# Mutating an antibody Fv against a Chloroflexota CBS domain-containing protein

Target sequence: MLNVGDIMTHDVVCIEEKSTLQEAIDLMDLRGCRHLVVINEDAKVSGIVSDRDCRLAQYSPYIVRERWQDEAVLNQTEVGMIMTPEPICVTPNTPVPEAAQKLLTHHINALVVMNKAELLGILTSSDVMRAYVQESQFANAKD

Starting Fv: VH: EVQLQQSGPELEKPGASVKISCKASGYDVEYSTMNWVKQSNGKSLEWIGNIRFYDGETSYNQKFKGRATLTVDKSSSTAYMQLKSLTSEDSAVYYCAREYTYLNAFDYWGQGTTLTVSS VL: DIQMTQSPASLSASVGETVTITCRASKNIFKFVAWYQQKQGKSPQLLVYNANRLREGVPSRFSGSGSGTQFSLKINSLQPEDFGSYYCQHSDFDSVTFGGGTKLEIK

The two are predicted to dock like this:
Amino acid sequence: MLNVGDIMTHDVVCIEEKSTLQEAIDLMDLRGCRHLVVINEDAKVSGIVSDRDCRLAQYSPYIVRERWQDEAVLNQTEVGMIMTPEPICVTPNTPVPEAAQKLLTHHINALVVMNKAELLGILTSSDVMRAYVQESQFANAKD
Amino acid sequence: EVQLQQSGPELEKPGASVKISCKASGYDVEYSTMNWVKQSNGKSLEWIGNIRFYDGETSYNQKFKGRATLTVDKSSSTAYMQLKSLTSEDSAVYYCAREYTYLNAFDYWGQGTTLTVSS
Amino acid sequence: DIQMTQSPASLSASVGETVTITCRASKNIFKFVAWYQQKQGKSPQLLVYNANRLREGVPSRFSGSGSGTQFSLKINSLQPEDFGSYYCQHSDFDSVTFGGGTKLEIK
Repeated sequence: MLNVGDIMTHDVVCIEEKSTLQEAIDLMDLRGCRHLVVINEDAKVSGIVSDRDCRLAQYSPYIVRERWQDEAVLNQTEVGMIMTPEPICVTPNTPVPEAAQKLLTHHINALVVMNKAELLGILTSSDVMRAYVQESQFANAKD
Repeated sequence: EVQLQQSGPELEKPGASVKISCKASGYDVEYSTMNWVKQSNGKSLEWIGNIRFYDGETSYNQKFKGRATLTVDKSSSTAYMQLKSLTSEDSAVYYCAREYTYLNAFDYWGQGTTLTVSS
Repeated sequence: DIQMTQSPASLSASVGETVTITCRASKNIFKFVAWYQQKQGKSPQLLVYNANRLREGVPSRFSGSGSGTQFSLKINSLQPEDFGSYYCQHSDFDSVTFGGGTKLEIK
């Protein structure tokens, strides 16, 4: 049985609460990732932000805006304003089915992996799916 | 009180091998990464590679591939760097350094181990 | 592969002066730059991480700045204890590069 530590993303990318929405978008593009762990001024984990969170903050389909307002959103909206605070955490020893259930139950796509106060990684729905695909390919090769 | 205690100075001959240890204390090492750095003539810093304690996964600077081998012993919280086929150019101070993911930096360094390679 | 070009290689300044050391990355590295101070005979010590975050206990006369490819470390009102060598660094989880260093000598 796999544990979270066996399949998690170890190279977690962090951003500060006071970073701008533009910086979050640029960092996700630079690193090719869809989630950032958010840290506060004390360098402690305080949230998680996704590419979807960033997209929703840029655009509201219910509000017509002037161009200068769109630029202000990118440069003045802070990550702390749009992040999911108090992210759901698991440990590297958490069984993968238990972690996957948390993703499903809470309707989220990422969990923060911690050992006490230490950030160790992030577990995404994609990590779970990748592990499933790899296991299926291994089983097929044995046949 | 994080501490990284390195093994003492080494004197070796060309062609020999050396193994330097770095014992970590004051934190839970299992999910941490240890880095190794060479400093020549008290000046240039060169990264040798790193190793993750929990699974032993390594990355190496291309310059040191094939000559440097990084290992860990989780039960003693100790990382090792072995360097083979020594030449006088390997005479340097070698550091271990801890990295935490969210710092993108080395926040604690060992005291250094001086290696002298002489004929 | 990322190269870190640090300048100047050496610098001489008086107590009370302000100095700036620069580091240029060969590629966009966002804010992932650290700065270290190394005093004679000692291990490097972290001053700044993520370009502009001071490590706890580092005097406020030190400051870092920059993003993308251009970074700097500024030391305001130099003190006698600030002499030594300074290095910039980029870390990319499985690749680490240091700048060539700057030796700061106090007049």

H: and L: mark the antibody's heavy and light chains, and unprefixed residues belong to the target. Numbering is sequential along each chain. All structures and binding effects here were computed, not measured.

The site combined hydrophobic patches with acidic residues. CDR-H3 lay against V12, C14, A43, E118 and L119, while H:Y31 rested on P92 and L120. CDR-L1 covered the helical residues E23, L27, L30 and R31, and salt bridges joined L:K31 to E23 and L:R53 to E16.

## Step 1: L:F30I/L:Y49T/L:F93M

Predicted binding was essentially unchanged, so the starting Fv remained the current lead. L:I30 kept E23 and L27 and added D26, flexible L:M93 reached beyond D11 to V12 and R31, and L:T49 gave up a marginal contact with A43. L:K31 switched from E23 to E16.

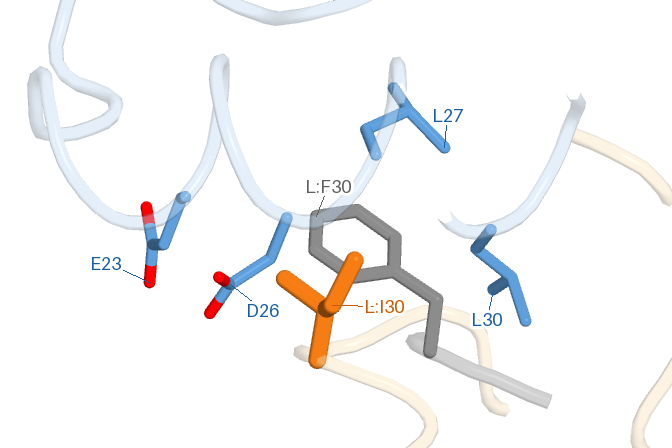
L:F30I near E23, D26 and L27, with the old side chain gray, the new one orange and target residues blue. Throughout, dashed lines are the polar contacts of just the one model drawn; the text counts only contacts that most of the models share.

## Step 2: H:Y54H/L:S91A/L:S95T

The modelled interface improved, making this the current lead. Where tyrosine had only grazed G5, H:H54 hydrogen-bonded to its backbone. L:A91 brushed R31, L:T95 made no stable contact, and L:F30 gained I15. The compact histidine may have suited the backbone better, but its effect was not isolated.

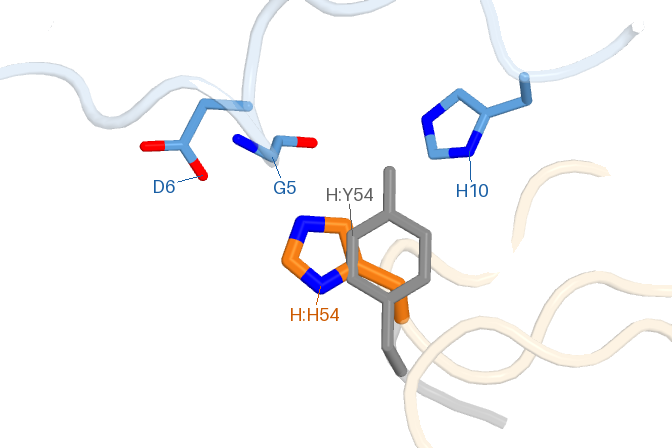
H:Y54H beside G5, D6 and H10.

## Step 3: H:Y102T/L:F93D/L:D94S

These mutations were predicted to strengthen binding and were carried forward. H:Y102 had rested against C14 and L119; threonine nestled among I39, A43 and L119 and hydrogen-bonded to the A43 backbone. Its mix of methyl and hydroxyl groups plausibly suited that spot. The set won despite placing L:D93 beside the equally negative D11, while L:S94 stayed off the target.

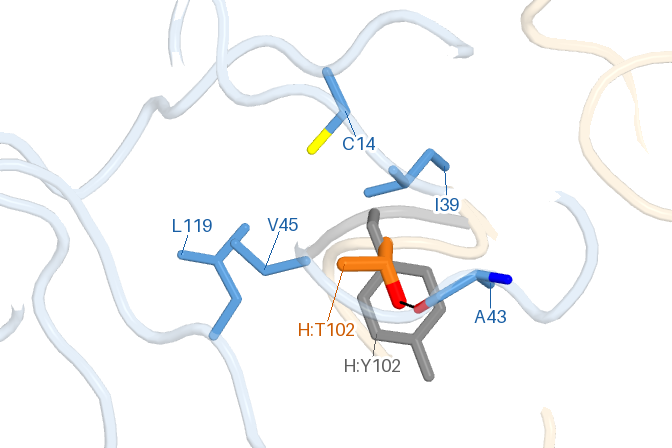
H:Y102T among C14, I39, A43 and L119.

## Step 4: H:Y100T/L:A91S/L:D93F

Predicted binding held level, and the current lead stayed. H:T100 lost tyrosine's contact with E118, L:F93 removed the like-charge pairing at D11, and L:S91 made no stable contact. Either these changes mattered little or they cancelled out.

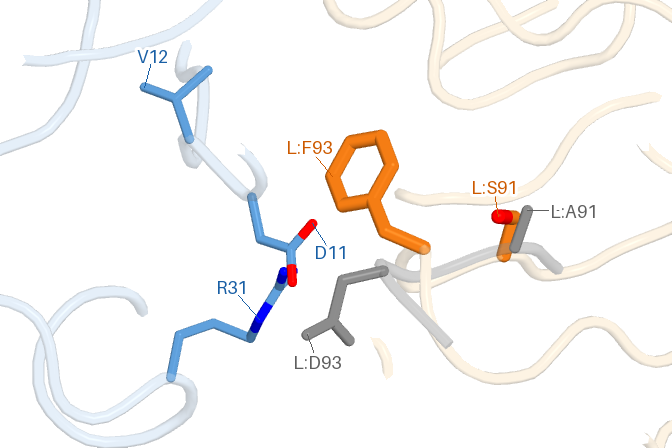
L:D93F and L:A91S near D11, V12 and R31.

## Step 5: H:Y100N/H:T102F/L:F30W

The modelled interface deteriorated sharply. H:F102 reached K44 and V45 but, lacking a hydroxyl, lost the bond to A43. H:N100 let go of E118, and L:W30 found no new partners. Extra aromatic bulk apparently did not make up for the losses.

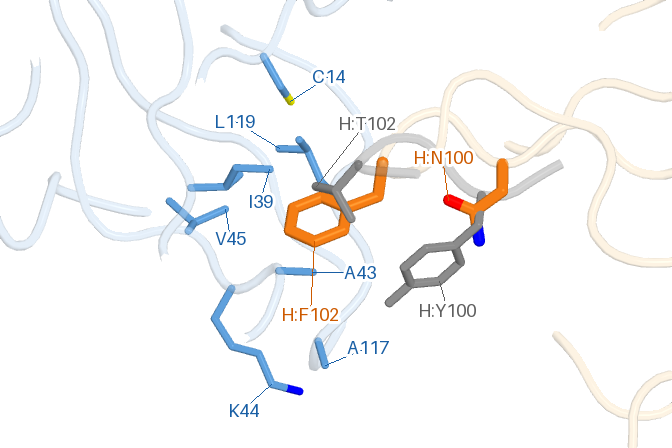
H:T102F and H:Y100N with I39, A43, K44, V45 and L119.

## Step 6: H:Y100G/L:F32I/L:Y49N

Binding was predicted to weaken greatly, and no reliable pose emerged. The mutations removed aromatic rings from E118 (H:Y100), V13 and L27 (L:F32), and A43 (L:Y49). Glycine may also have loosened CDR-H3.

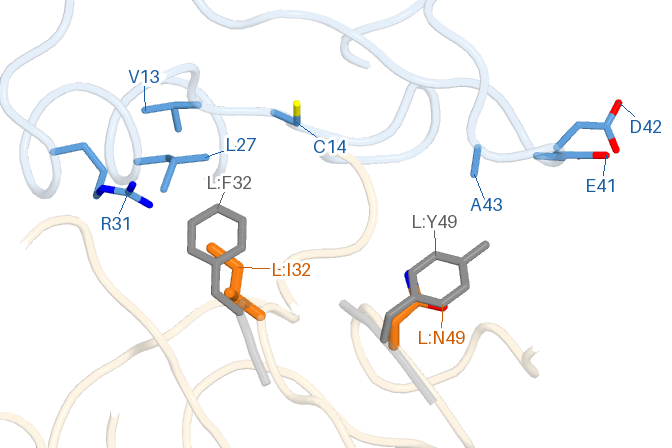
L:F32I and L:Y49N with V13, L27 and A43.

## Step 7: H:D28N/H:H54R/L:R53K

This set also weakened predicted binding severely. H:D28 had hydrogen-bonded to N115, H:H54 had skimmed G5 and D6, and L:R53 had paired with E16. Lysine keeps arginine's charge but not its hydrogen-bonding geometry; without a dependable pose, however, the cause stayed open.

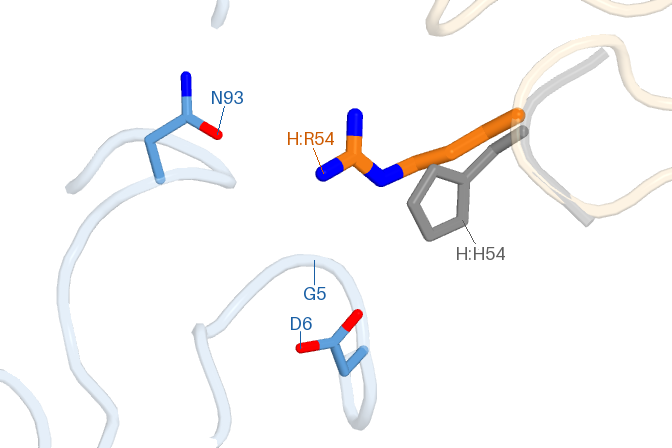
H:H54R laid onto the earlier design's pose, near G5, D6 and N93.

## Step 8: H:R52Q/H:Y100F/L:F32L

The modelled interface deteriorated so far that the Fv could not be placed reliably. The original residues had touched H10 (H:R52), E118 (H:Y100), and V13 and L27 (L:F32). Leucine is hydrophobic too, but may have substituted poorly for a flat ring.

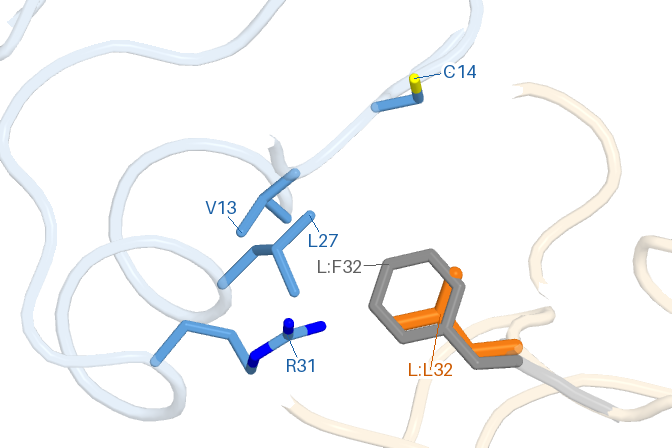
L:F32L beside V13, C14, L27 and R31.

## Step 9: H:R52N/L:N28I/L:F32V

Predicted binding fell steeply, again leaving the pose uncertain. The side chain at H10 was shortened, the amide at L30 became hydrophobic, and L:V32 may have been too small to span V13 and L27.

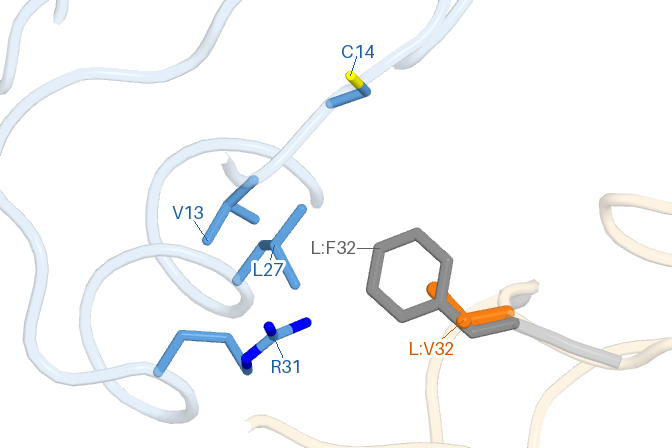
L:F32V near V13 and L27.

## Step 10: H:Y31F/L:N28V/L:R53G

The combination was predicted to weaken binding. H:F31 kept G5, P92 and L120 and added M8 and H10, but L:V28 left L30, and L:G53 lost both the E16 salt bridge and E41. New salt bridges from H:R52 to D11 and L:K31 to E16 seemingly did not compensate.

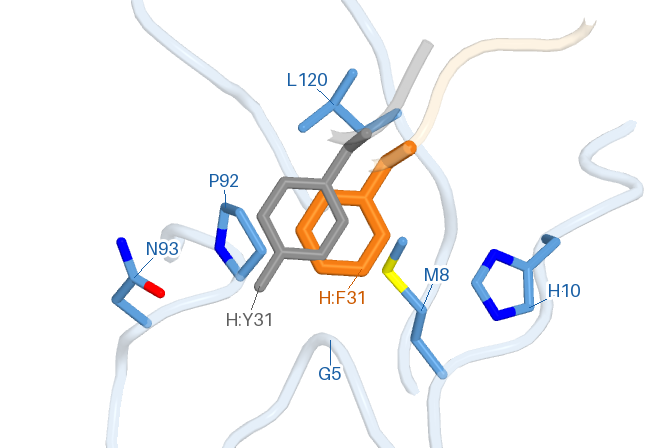
H:Y31F among G5, M8, H10, P92 and L120.

## Step 11: H:Y31K/L:F30I/L:F32V

A large loss of predicted binding followed, with no trustworthy pose. Lysine introduced charge where a ring had covered G5, P92 and L120, and both phenylalanines around L27 shrank. Lost hydrophobic packing was a plausible cause.

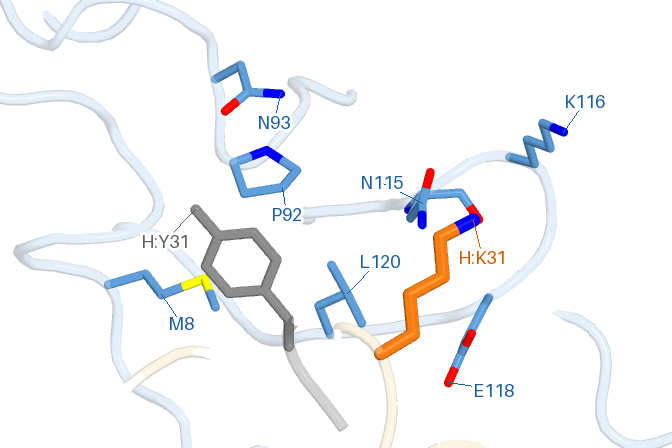
H:Y31K laid onto the earlier design's pose, near M8, P92 and L120.

## Step 12: H:R52Y/H:Y100F/L:Y49R

Here the modelled interface deteriorated. H:Y52 and H:F100 retained H10 and E118 respectively, but the framework residue L:R49 only grazed A43, where tyrosine had packed. Elsewhere, H:D28 lost its bond to N115 and L:F30 traded I15 for D26.

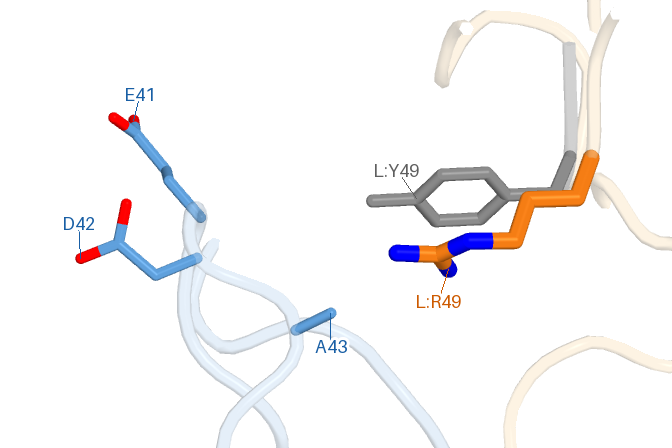
L:Y49R beside E41, D42 and A43.

## Step 13: H:R52Y/L:N28L/L:D93N

The modelled interface was about as good as before, so the current lead was kept. H:Y52 held H10, L:L28 lost L30, and neutral L:N93 moved from D11 to R31. H:R52Y and the loss of the N115 bond both recurred here, suggesting that neither alone explained step 12.

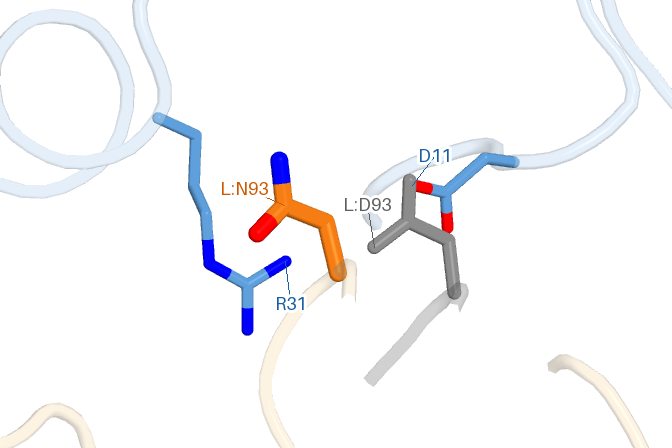
L:D93N with D11 and R31.

## Step 14: H:Y31E/H:T101V/L:F32S

Binding was predicted to weaken, and the pose shifted. H:E31 left the P92 and L120 patch for K116 and A117, perhaps because a carboxylate fits poorly on a nonpolar surface. H:V101 lost threonine's hydrogen bond to the L119 backbone, and little L:S32 no longer held V13 or L27.

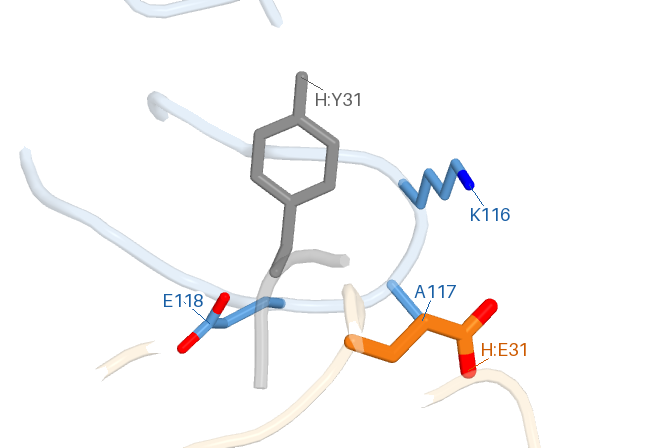
H:Y31E near K116, A117 and E118, with the old binder laid onto the new pose.

## Step 15: H:Y31H/H:T102E/L:F30I

Predicted binding weakened drastically, and no credible pose remained. Glutamate probably suited the hydrophobic I39, A43 and L119 patch poorly, although the side chains facing P92 and L27 became smaller at the same time.

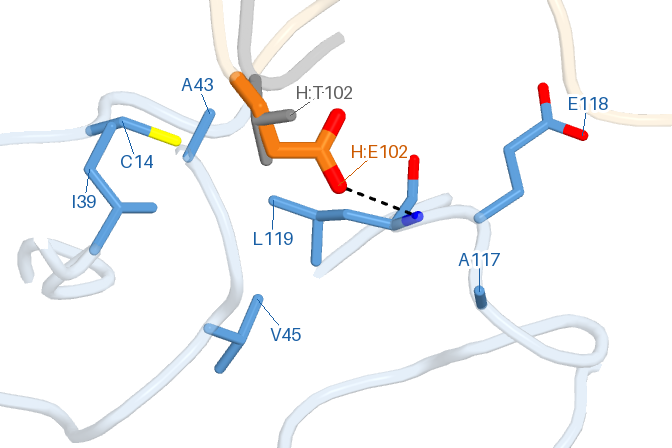
H:T102E among I39, A43, V45 and L119.

## Step 16: H:D28L/L:F30V/L:Y49L

The modelled interface deteriorated badly as the Fv shifted. H:L28 exchanged the N115 hydrogen bond for packing against N115 and L120, L:V30 lost I15 and L27, and L:L49 left A43. H:T102 also lost its A43 bond, so the disturbance appeared to reach CDR-H3.

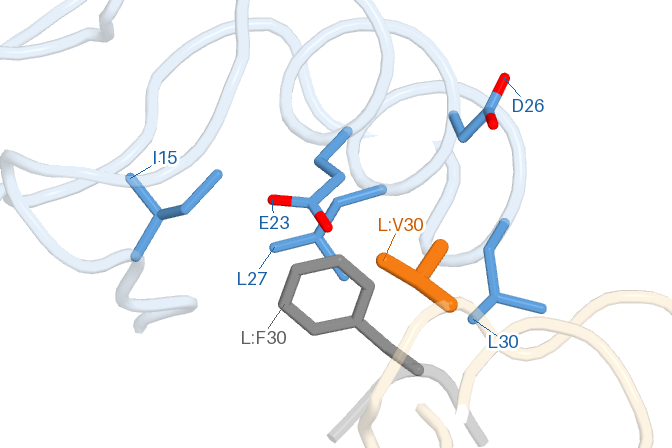
L:F30V near I15, E23, D26 and L27.

## The final design and what this target wants

The best design came from step 3 and carried H:Y54H/H:Y102T/L:S91A/L:F93D/L:D94S/L:S95T. Its interface was modelled with confidence, and its predicted binding was far stronger than that of the starting Fv.

Final Fv: VH: EVQLQQSGPELEKPGASVKISCKASGYDVEYSTMNWVKQSNGKSLEWIGNIRFHDGETSYNQKFKGRATLTVDKSSSTAYMQLKSLTSEDSAVYYCAREYTTLNAFDYWGQGTTLTVSS VL: DIQMTQSPASLSASVGETVTITCRASKNIFKFVAWYQQKQGKSPQLLVYNANRLREGVPSRFSGSGSGTQFSLKINSLQPEDFGSYYCQHADDSTVTFGGGTKLEIK

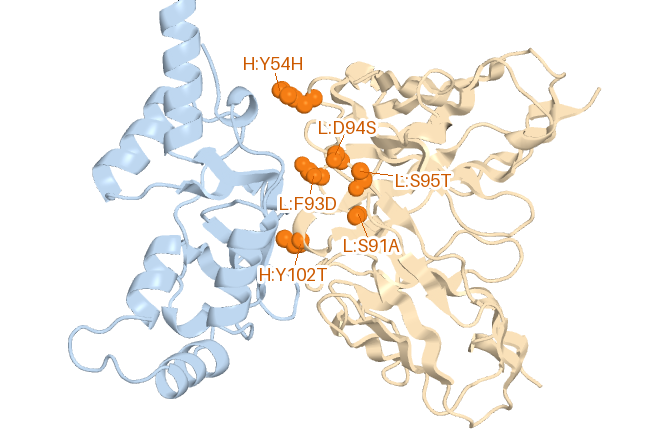
The whole final complex, with the target pale blue, the binder pale orange and side chains that differ from the start as orange spheres.

Because mutations always came in groups, preferences at single positions are inferences. The predictions favored threonine at H:102, small enough to sit among I39, A43 and L119 while bonding to the backbone. They also favored tyrosine at H:31 over P92 and L120, phenylalanine at L:32 against V13 and L27, and arginine at L:53 opposite E16. Every set that replaced one of these fared worse, as did both that replaced H:D28.

Phenylalanine looked safest at L:30, although isoleucine was tolerated once. H:52, H:100, L:28 and L:93 each accepted a substitution in at least one combination. The predictions argued against bulk or charge at H:102, charge at H:31, and trimming several aromatic contacts at once.